# Mutations in a nanobody against the BRCT domain of Vibrio cholerae DNA ligase

The target was the BRCT domain of DNA ligase from Vibrio cholerae serotype O1.

Target sequence: AVDSALAGKIVVLTGSFTQLSRNDAKAALQALGAKVTGSVSKNTDIVFAGEAAGSKLAKATELGIQVFDEQALIEFLK

Starting nanobody, numbered sequentially along the chain: QVQLQESGGGLVQAGDSLRLSCAASGRTSSISAMGWFRQAPGKEREFVAGIYTIVGKPHYADFVKGRFTISRDNVKNTVYLQMNSLKPEDTAVYYCAAAVIGGLRGLEEEYDYWGQGTQVTVSS

Co-folded model of the target and the binder:
Amino acid sequence: AVDSALAGKIVVLTGSFTQLSRNDAKAALQALGAKVTGSVSKNTDIVFAGEAAGSKLAKATELGIQVFDEQALIEFLK
Amino acid sequence: QVQLQESGGGLVQAGDSLRLSCAASGRTSSISAMGWFRQAPGKEREFVAGIYTIVGKPHYADFVKGRFTISRDNVKNTVYLQMNSLKPEDTAVYYCAAAVIGGLRGLEEEYDYWGQGTQVTVSS
Repeated sequence: AVDSALAGKIVVLTGSFTQLSRNDAKAALQALGAKVTGSVSKNTDIVFAGEAAGSKLAKATELGIQVFDEQALIEFLK
Repeated sequence: QVQLQESGGGLVQAGDSLRLSCAASGRTSSISAMGWFRQAPGKEREFVAGIYTIVGKPHYADFVKGRFTISRDNVKNTVYLQMNSLKPEDTAVYYCAAAVIGGLRGLEEEYDYWGQGTQVTVSS
């Protein structure tokens, strides 16, 4: 796990995850010091996007915010 | 909107080391993964190594096992491939690639931007 790089980061989870529950992902991210929020803003540092991510993914792309898929999220939490 | 420029290729002897560099410029803030692929004559392009632009462990193809190291300079948006113990079978054009949606599955189609390639030739 790479915990120091996520500390203090503002993170959004969006879309459907197939391997990791949203609650488990949120708890693990919070344990690494991330602030998990419900909407994408210019202050968002990272978006983790599962299937069917919708408007939050589009907004992240428009704002130039880094996006990672579910596999990357699982790896970041190890 | 992202440009990738490789450098560092060349002709070396088997057993030598070589360090490749890939500088990213343009709209780099949305790039979430960078990596290296290679293509030997008559073969398909294959994944070598990849790294996320924020956190995470590097990923390597099985054939690399211990010989190559990928690293990243966060400030310069530059990725490096340190290649040690080079073998003639490592001869190929090496391409830098970058992905908007970060995943290191090693699939060519997941990368959005590609460099022009740099030739590495390893003689016996």

Each effect reported here rests on a computed assessment of a modelled interface, so structures and outcomes alike are predictions, not measurements.

Variant 1. The starting design, as the first running best, received S32T and G102L. In CDR1, S32 had hydrogen-bonded to the backbone of target V67 and lain against target F68. In CDR3, G102 had made backbone-to-backbone hydrogen bonds with target V67 and D69. The pair was predicted to be harmful, and the nanobody could not be placed reliably. Added bulk may have crowded either close approach to the target backbone.

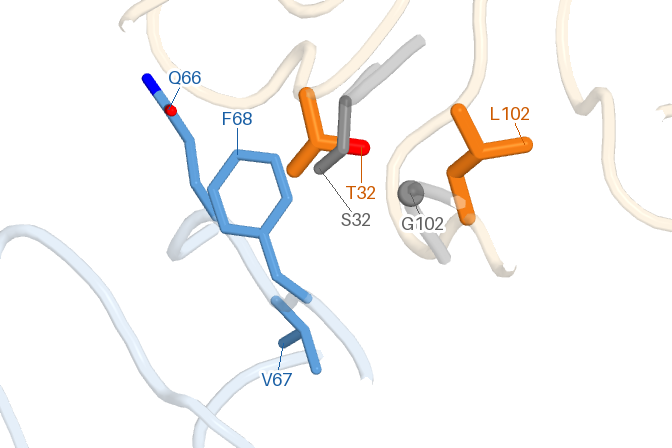
Binder mutations G102L and S32T near target Q66, V67 and F68, with old side chains gray, new ones orange and target residues blue. The close-ups each come from a single predicted structure, whose polar contacts are dashed; the text follows the consensus of the predictions, so the two can differ.

Variant 2. L104I changed a CDR3 leucine that had no consistent contact with the target. It was predicted to be harmful and left the binding position uncertain. The contacts did not explain this, though isoleucine branches closer to the backbone and might have altered the loop's shape.

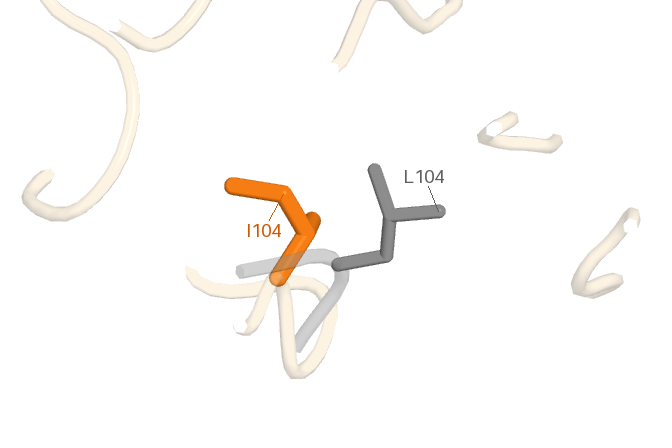
Binder mutation L104I, with no target residue near enough to be drawn.

Variant 3. I54Y and G56Y put two tyrosines into CDR2. I54 had rested against target F68 and F76, while G56 had made no lasting contact. The prediction was that this was harmful, and no dependable complex emerged. A large ring may not have fitted beside the two phenylalanines, or the loop may have needed glycine's flexibility.

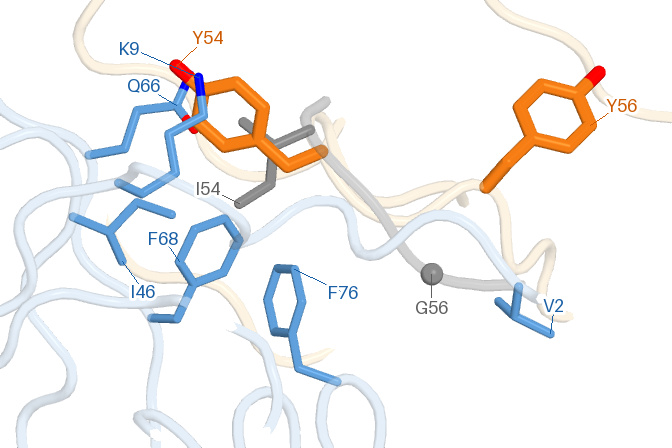
Binder mutations I54Y and G56Y with target V2, K9, I46, Q66, F68 and F76.

Variant 4. I54S was paired with V55I, also in CDR2. I54 had touched target F68 and F76, and V55 had touched target A5 and F76. This combination was predicted to be harmful, with no clear docking position. A small, polar serine would cover the aromatic patch poorly, although the larger residue at binder position 55 could also have contributed.

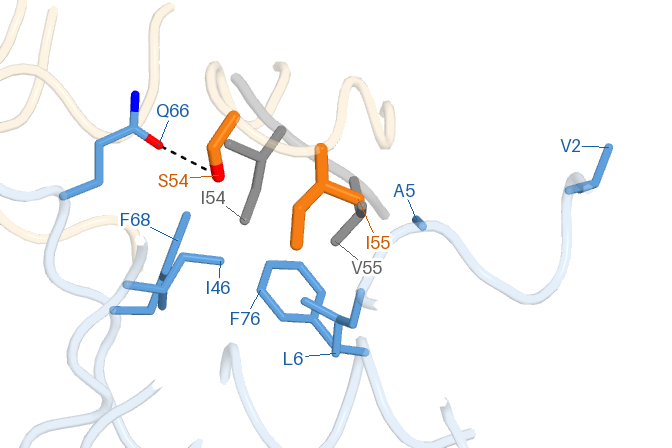
Binder mutations I54S and V55I with target V2, A5, L6, I46, Q66, F68 and F76.

Variant 5. S30L in CDR1 came with R105Q in CDR3. S30 had sat against target G64, and R105 against target Q71. Together they were predicted to be harmful, and the modelled arrangement became unreliable. Leucine may have been too large so near the target's loop, or glutamine may have lacked arginine's reach and charge.

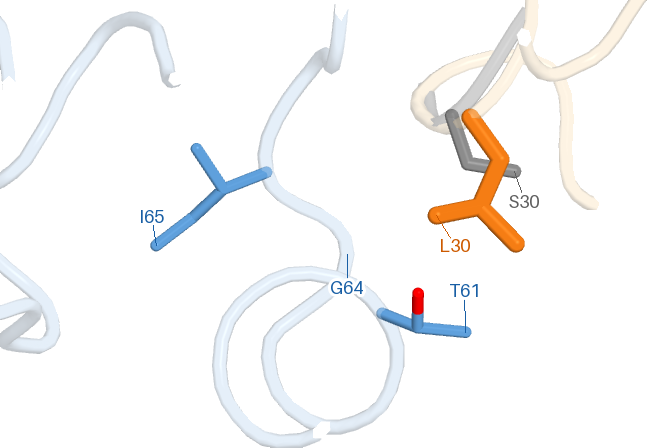
Binder mutation S30L near target T61, G64 and I65, with the variant overlaid on the earlier design's pose.

Variant 6. I31M in CDR1 was combined with G102L. I31 had formed a backbone hydrogen bond to target Q66, and G102 had paired with the backbone of target V67 and D69. The predicted effect was harmful, and no trustworthy contacts could be read. Methionine could in principle keep a backbone bond, which cast suspicion on G102L without isolating it.

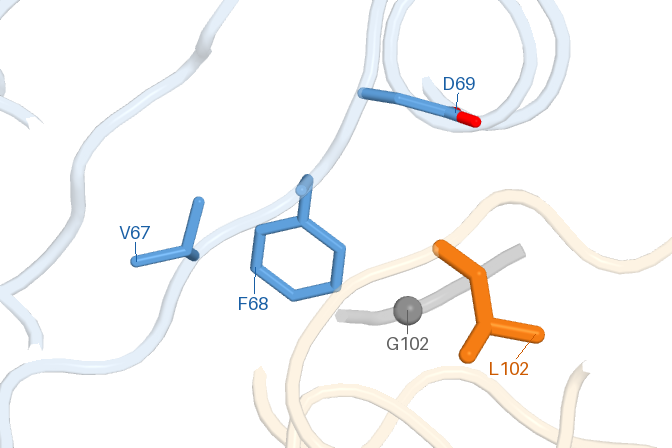
Binder mutation G102L beside target V67, F68 and D69.

Variant 7. R105S shortened the CDR3 arginine that had leaned on target Q71. On its own it was predicted to be harmful, leaving the nanobody without a well-defined position. Serine has neither the length nor the positive charge of arginine, and either might have mattered near target Q71 and the acidic D69.

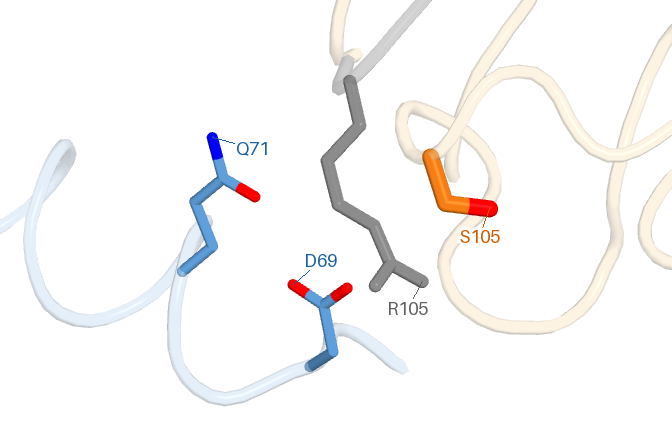
Binder mutation R105S with target D69 and Q71.

Variant 8. Y52P replaced a CDR2 tyrosine that had touched target F68, A72, E75 and F76 and hydrogen-bonded to E75. The mutation was predicted to be harmful, and the model found no convincing fit. Proline offers neither a broad ring nor a hydroxyl, and it restricts the backbone, so it probably removed several supports at once.

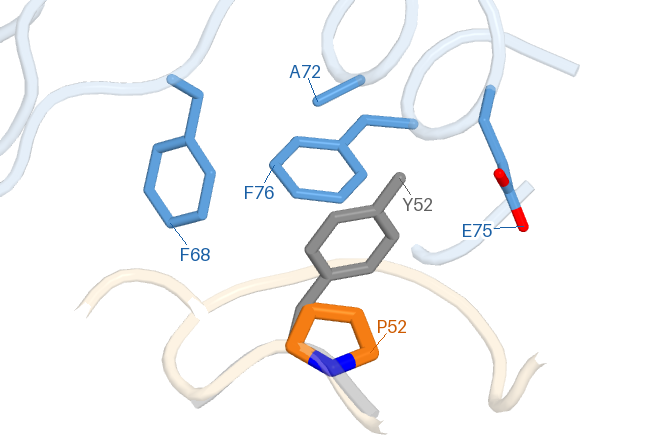
Binder mutation Y52P near target F68, A72, E75 and F76, with the variant overlaid on the earlier design's pose.

Variant 9. S32R was made together with I101T in CDR3. S32 had bonded to the backbone of target V67 and touched F68, whereas I101 had only grazed target V67 and D69. The two were predicted to be harmful, and the docking was left in doubt. Arginine may have overfilled the serine's site, though a cost from the more polar threonine could not be excluded.

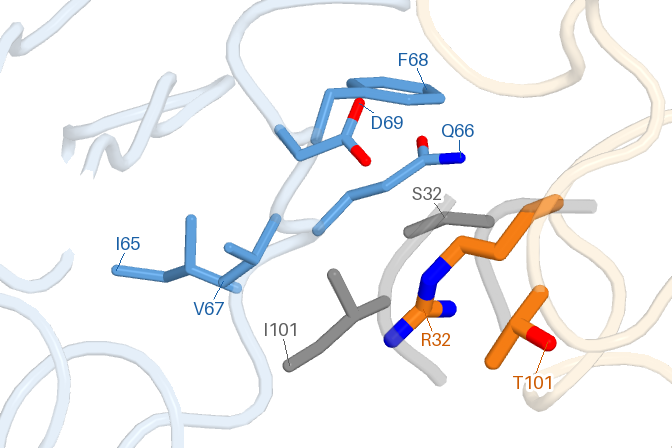
Binder mutations S32R and I101T with target I65, Q66, V67, F68 and D69.

Variant 10. I54L exchanged the CDR2 isoleucine lying against target F68 and F76 for its isomer. It was predicted to be helpful, and the variant became the running best. L54 kept both phenylalanine contacts and also reached target A5 and I46. Leucine branches farther from the backbone, which probably let it fill more of this hydrophobic patch. Binder R105 meanwhile lost its contact with target Q71, so that contact alone was unlikely to explain the result of R105S.

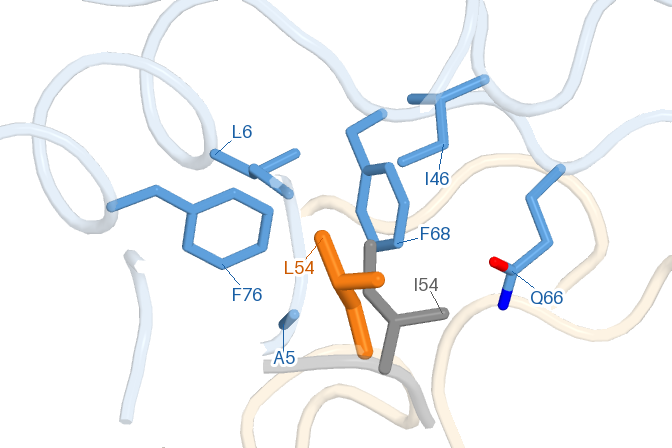
Binder mutation I54L among target A5, L6, I46, Q66, F68 and F76.

Variant 11. S29H and S32L in CDR1 and K57Y in CDR2 were added to the running best, now carrying L54. S29 had brushed target G64 and Q66, S32 had held its bond to target V67 and its contact with F68, and K57 had hydrogen-bonded to the backbone of target E75. The set was predicted to be very harmful, with no reliable placement. Leucine could not supply the serine's hydroxyl, but any of the three bulky replacements might have been responsible.

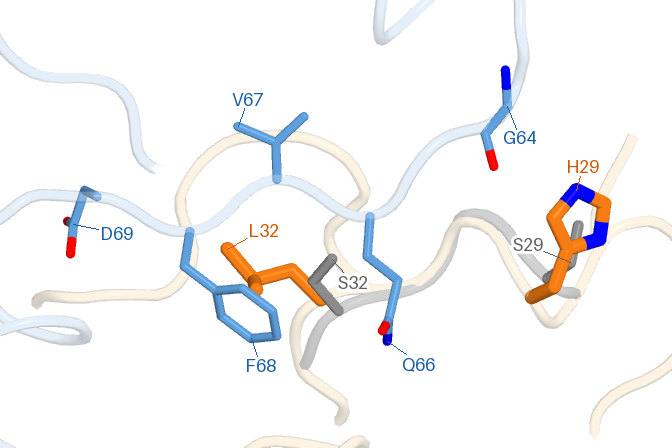
Binder mutations S32L and S29H near target G64, Q66, V67, F68 and D69, with the variant overlaid on the earlier design's pose.

Variant 12. This variant combined S32T, L54I and I101F. S32 had engaged target V67 and F68, L54 had covered target A5, I46, F68 and F76, and I101 by now rested against target V67 and D69. A strongly harmful effect was predicted, and the complex was poorly defined. Restoring I54 presumably gave up leucine's advantage. The starting design had docked with that residue, however, so S32T or I101F probably added to the damage.

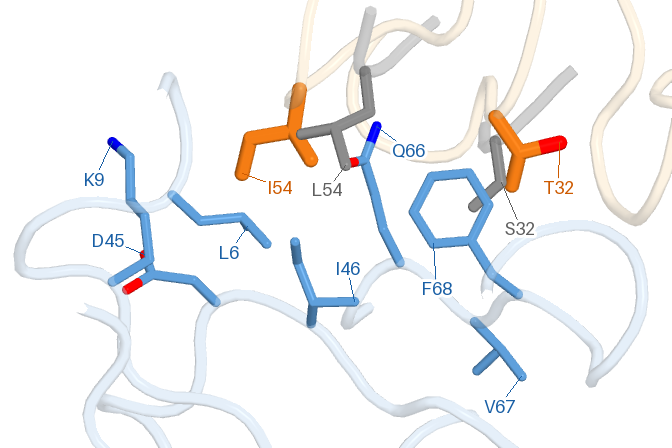
Binder mutations L54I and S32T with target L6, K9, D45, I46, Q66, V67 and F68.

Variant 13. K57T replaced the CDR2 lysine that had bonded to the backbone of target E75. This single mutation was predicted to be very harmful, and the nanobody's position could not be resolved. Threonine would be too short for the same reach, but that did not show the bond was essential. Its branching next to the backbone might instead have disturbed CDR2.

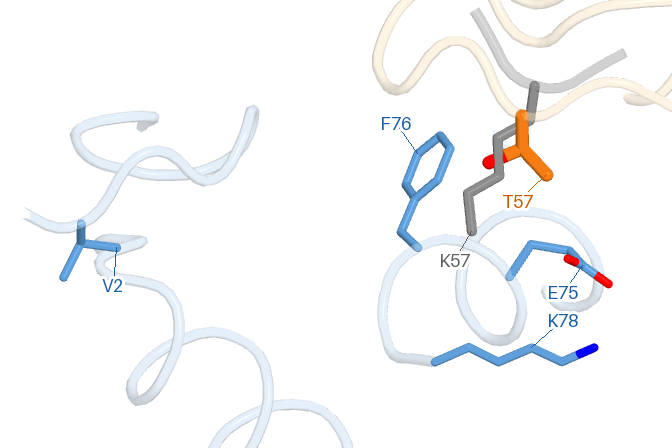
Binder mutation K57T with target V2, E75, F76 and K78.

Variant 14. S32T, I101G and G102L were introduced together. S32 had contacted target V67 and F68, I101 had lain against target V67 and D69, and G102 had bonded to the backbone of those same two residues. The trio was predicted to be severely harmful and gave no credible complex. Moving the glycine one place along while deleting a hydrophobic side chain may have upset the backbone pairing, and S32T remained a possible contributor.

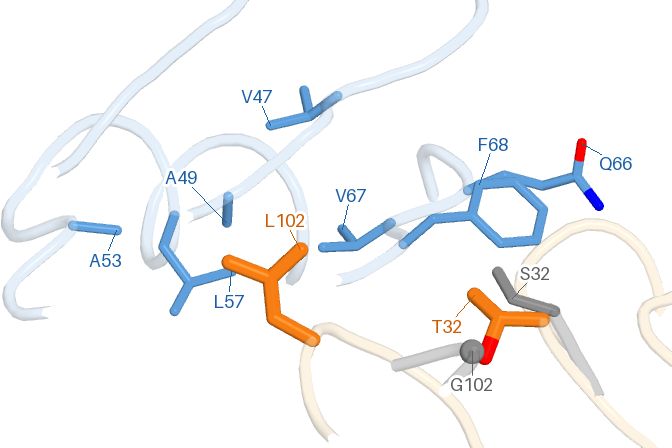
Binder mutations G102L and S32T near target V47, A49, A53, L57, Q66, V67 and F68, with the variant overlaid on the earlier design's pose.

Variant 15. V100L, G103Q and Y111F all fell in CDR3. V100 had lightly touched target V67, G103 had skimmed target D69, and Y111 had made no regular contact. The combination was predicted to be helpful, so all three passed into the running best. L100 still only grazed target V67 and F111 stayed out of contact, but Q103 settled against target D69, and binder R105 gained a salt bridge to it. A small shift of the loop may have brought these opposite charges together, though no one mutation could be credited.

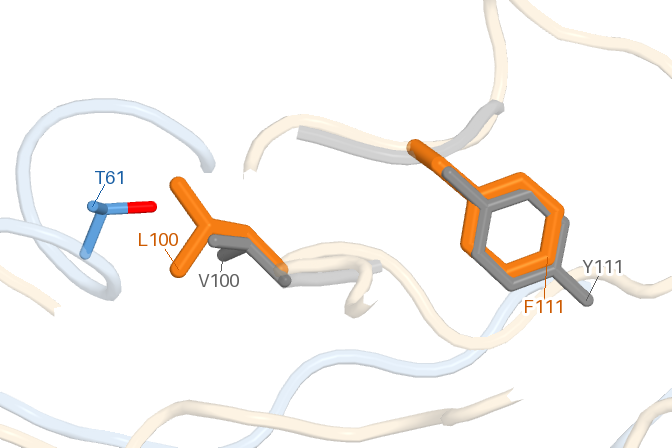
Binder mutations V100L and Y111F, with target T61.

Variant 16. I31V, V55T and Q103M made one change in each CDR. I31 had formed its backbone bond to target Q66, V55 by now lay against target V2 and F76, and Q103 against target D69. They were predicted to be harmless, with about the same result as the running best, which was kept. Each new residue retained its predecessor's contacts. A backbone bond can survive a side-chain swap, threonine resembles valine in shape, and methionine is about as long as glutamine, which probably explained the tolerance.

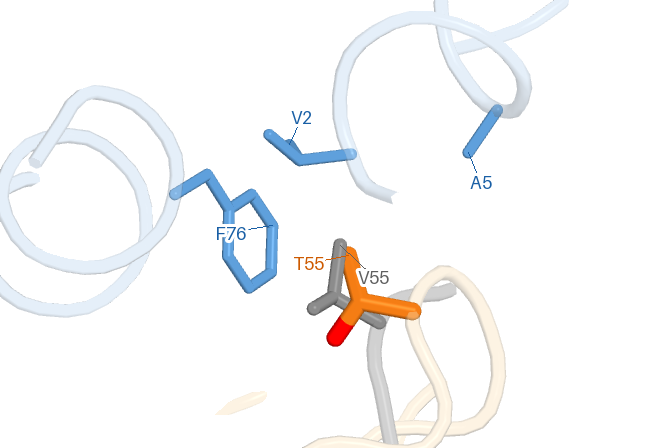
Binder mutation V55T beside target V2, A5 and F76.

Variant 17. L104I was tried on the running best with its altered CDR3, where L104 still had no consistent target contact. Here it was predicted to be very harmful, and the docking again became uncertain. The contacts offered no explanation, but the same direction of effect in two backgrounds suggested that leucine supported the loop's conformation.

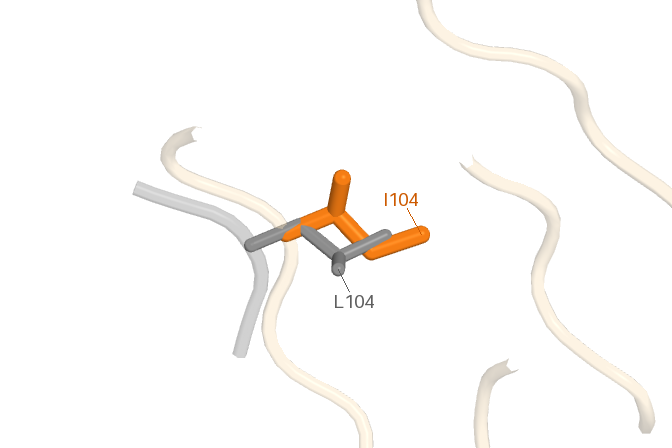
Binder mutation L104I, with no target residue within drawing distance.

Variant 18. K57E in CDR2 was combined with Q103G, which restored the original CDR3 glycine. K57 by now only brushed target E75, and Q103 had rested against target D69. The pair was predicted to be helpful and became the running best. E57 made no lasting contact, and G103 only skimmed target D69. Elsewhere, binder Y52 regained its hydrogen bond to target E75, and binder I101 reached target L57. The benefit was probably indirect and could not be assigned to either mutation. Evidently neither the lysine nor the glutamine was indispensable.

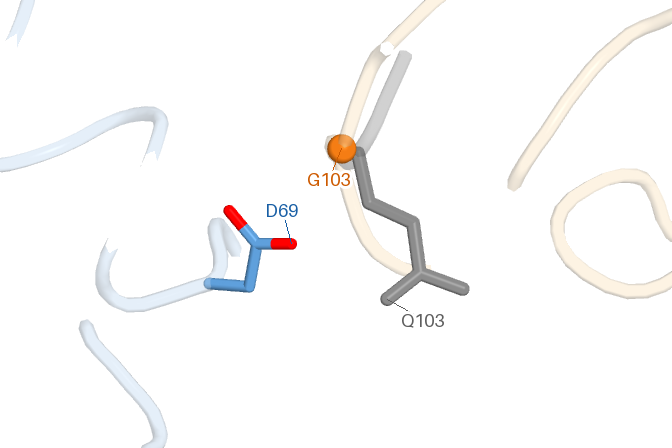
Binder mutation Q103G next to target D69.

Variant 18 was the best design overall, differing from the start by I54L, K57E, V100L and Y111F. It was predicted to be far better than the starting design, although confidence in its modelled interface was only moderate.

Final nanobody: QVQLQESGGGLVQAGDSLRLSCAASGRTSSISAMGWFRQAPGKEREFVAGIYTLVGEPHYADFVKGRFTISRDNVKNTVYLQMNSLKPEDTAVYYCAAALIGGLRGLEEEFDYWGQGTQVTVSS

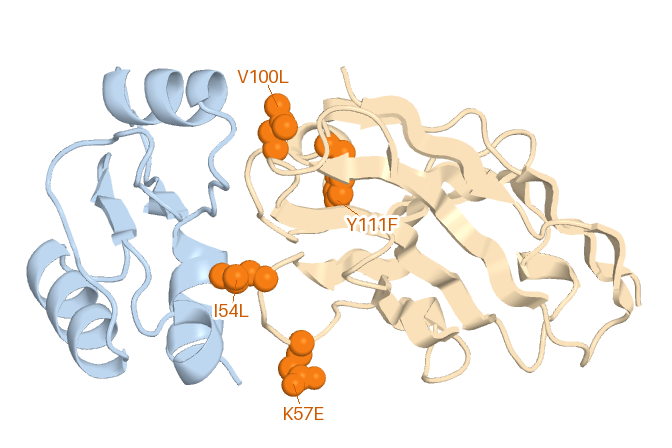
The whole final complex, with the target pale blue, the binder pale orange and side chains that differ from the start as orange spheres.

Against this target, the predictions favored hydrophobic cover of F68 and F76 by the binder's CDR2. Binder Y52 spanned both rings and hydrogen-bonded to target E75, as did binder H59 to the same glutamate. Leucine at binder position 54, which also reached target A5 and I46, was the only improvement traced to a single mutation. Valine suited binder position 55, and threonine was tolerated there alongside other changes.

Along target Q66 to D69, the predictions favored close hydrogen bonding, with the backbone of binder I31 and with T53 meeting Q66, a small S32 meeting V67, and G102 pairing with V67 and D69. Every variant that enlarged S32 or G102 fared worse, though always with other mutations present. A hydrophobic binder I101 lay against target L57 and V67, and a positive binder R105 complemented target D69. Binder E110 also sat near that aspartate, a possible source of repulsion that went untested.

The changes most clearly disfavored in the binder, each tested alone, were Y52P, K57T, L104I and R105S. Of these, L104I showed that even a conservative swap at a residue with no consistent target contact could be predicted to weaken the interface.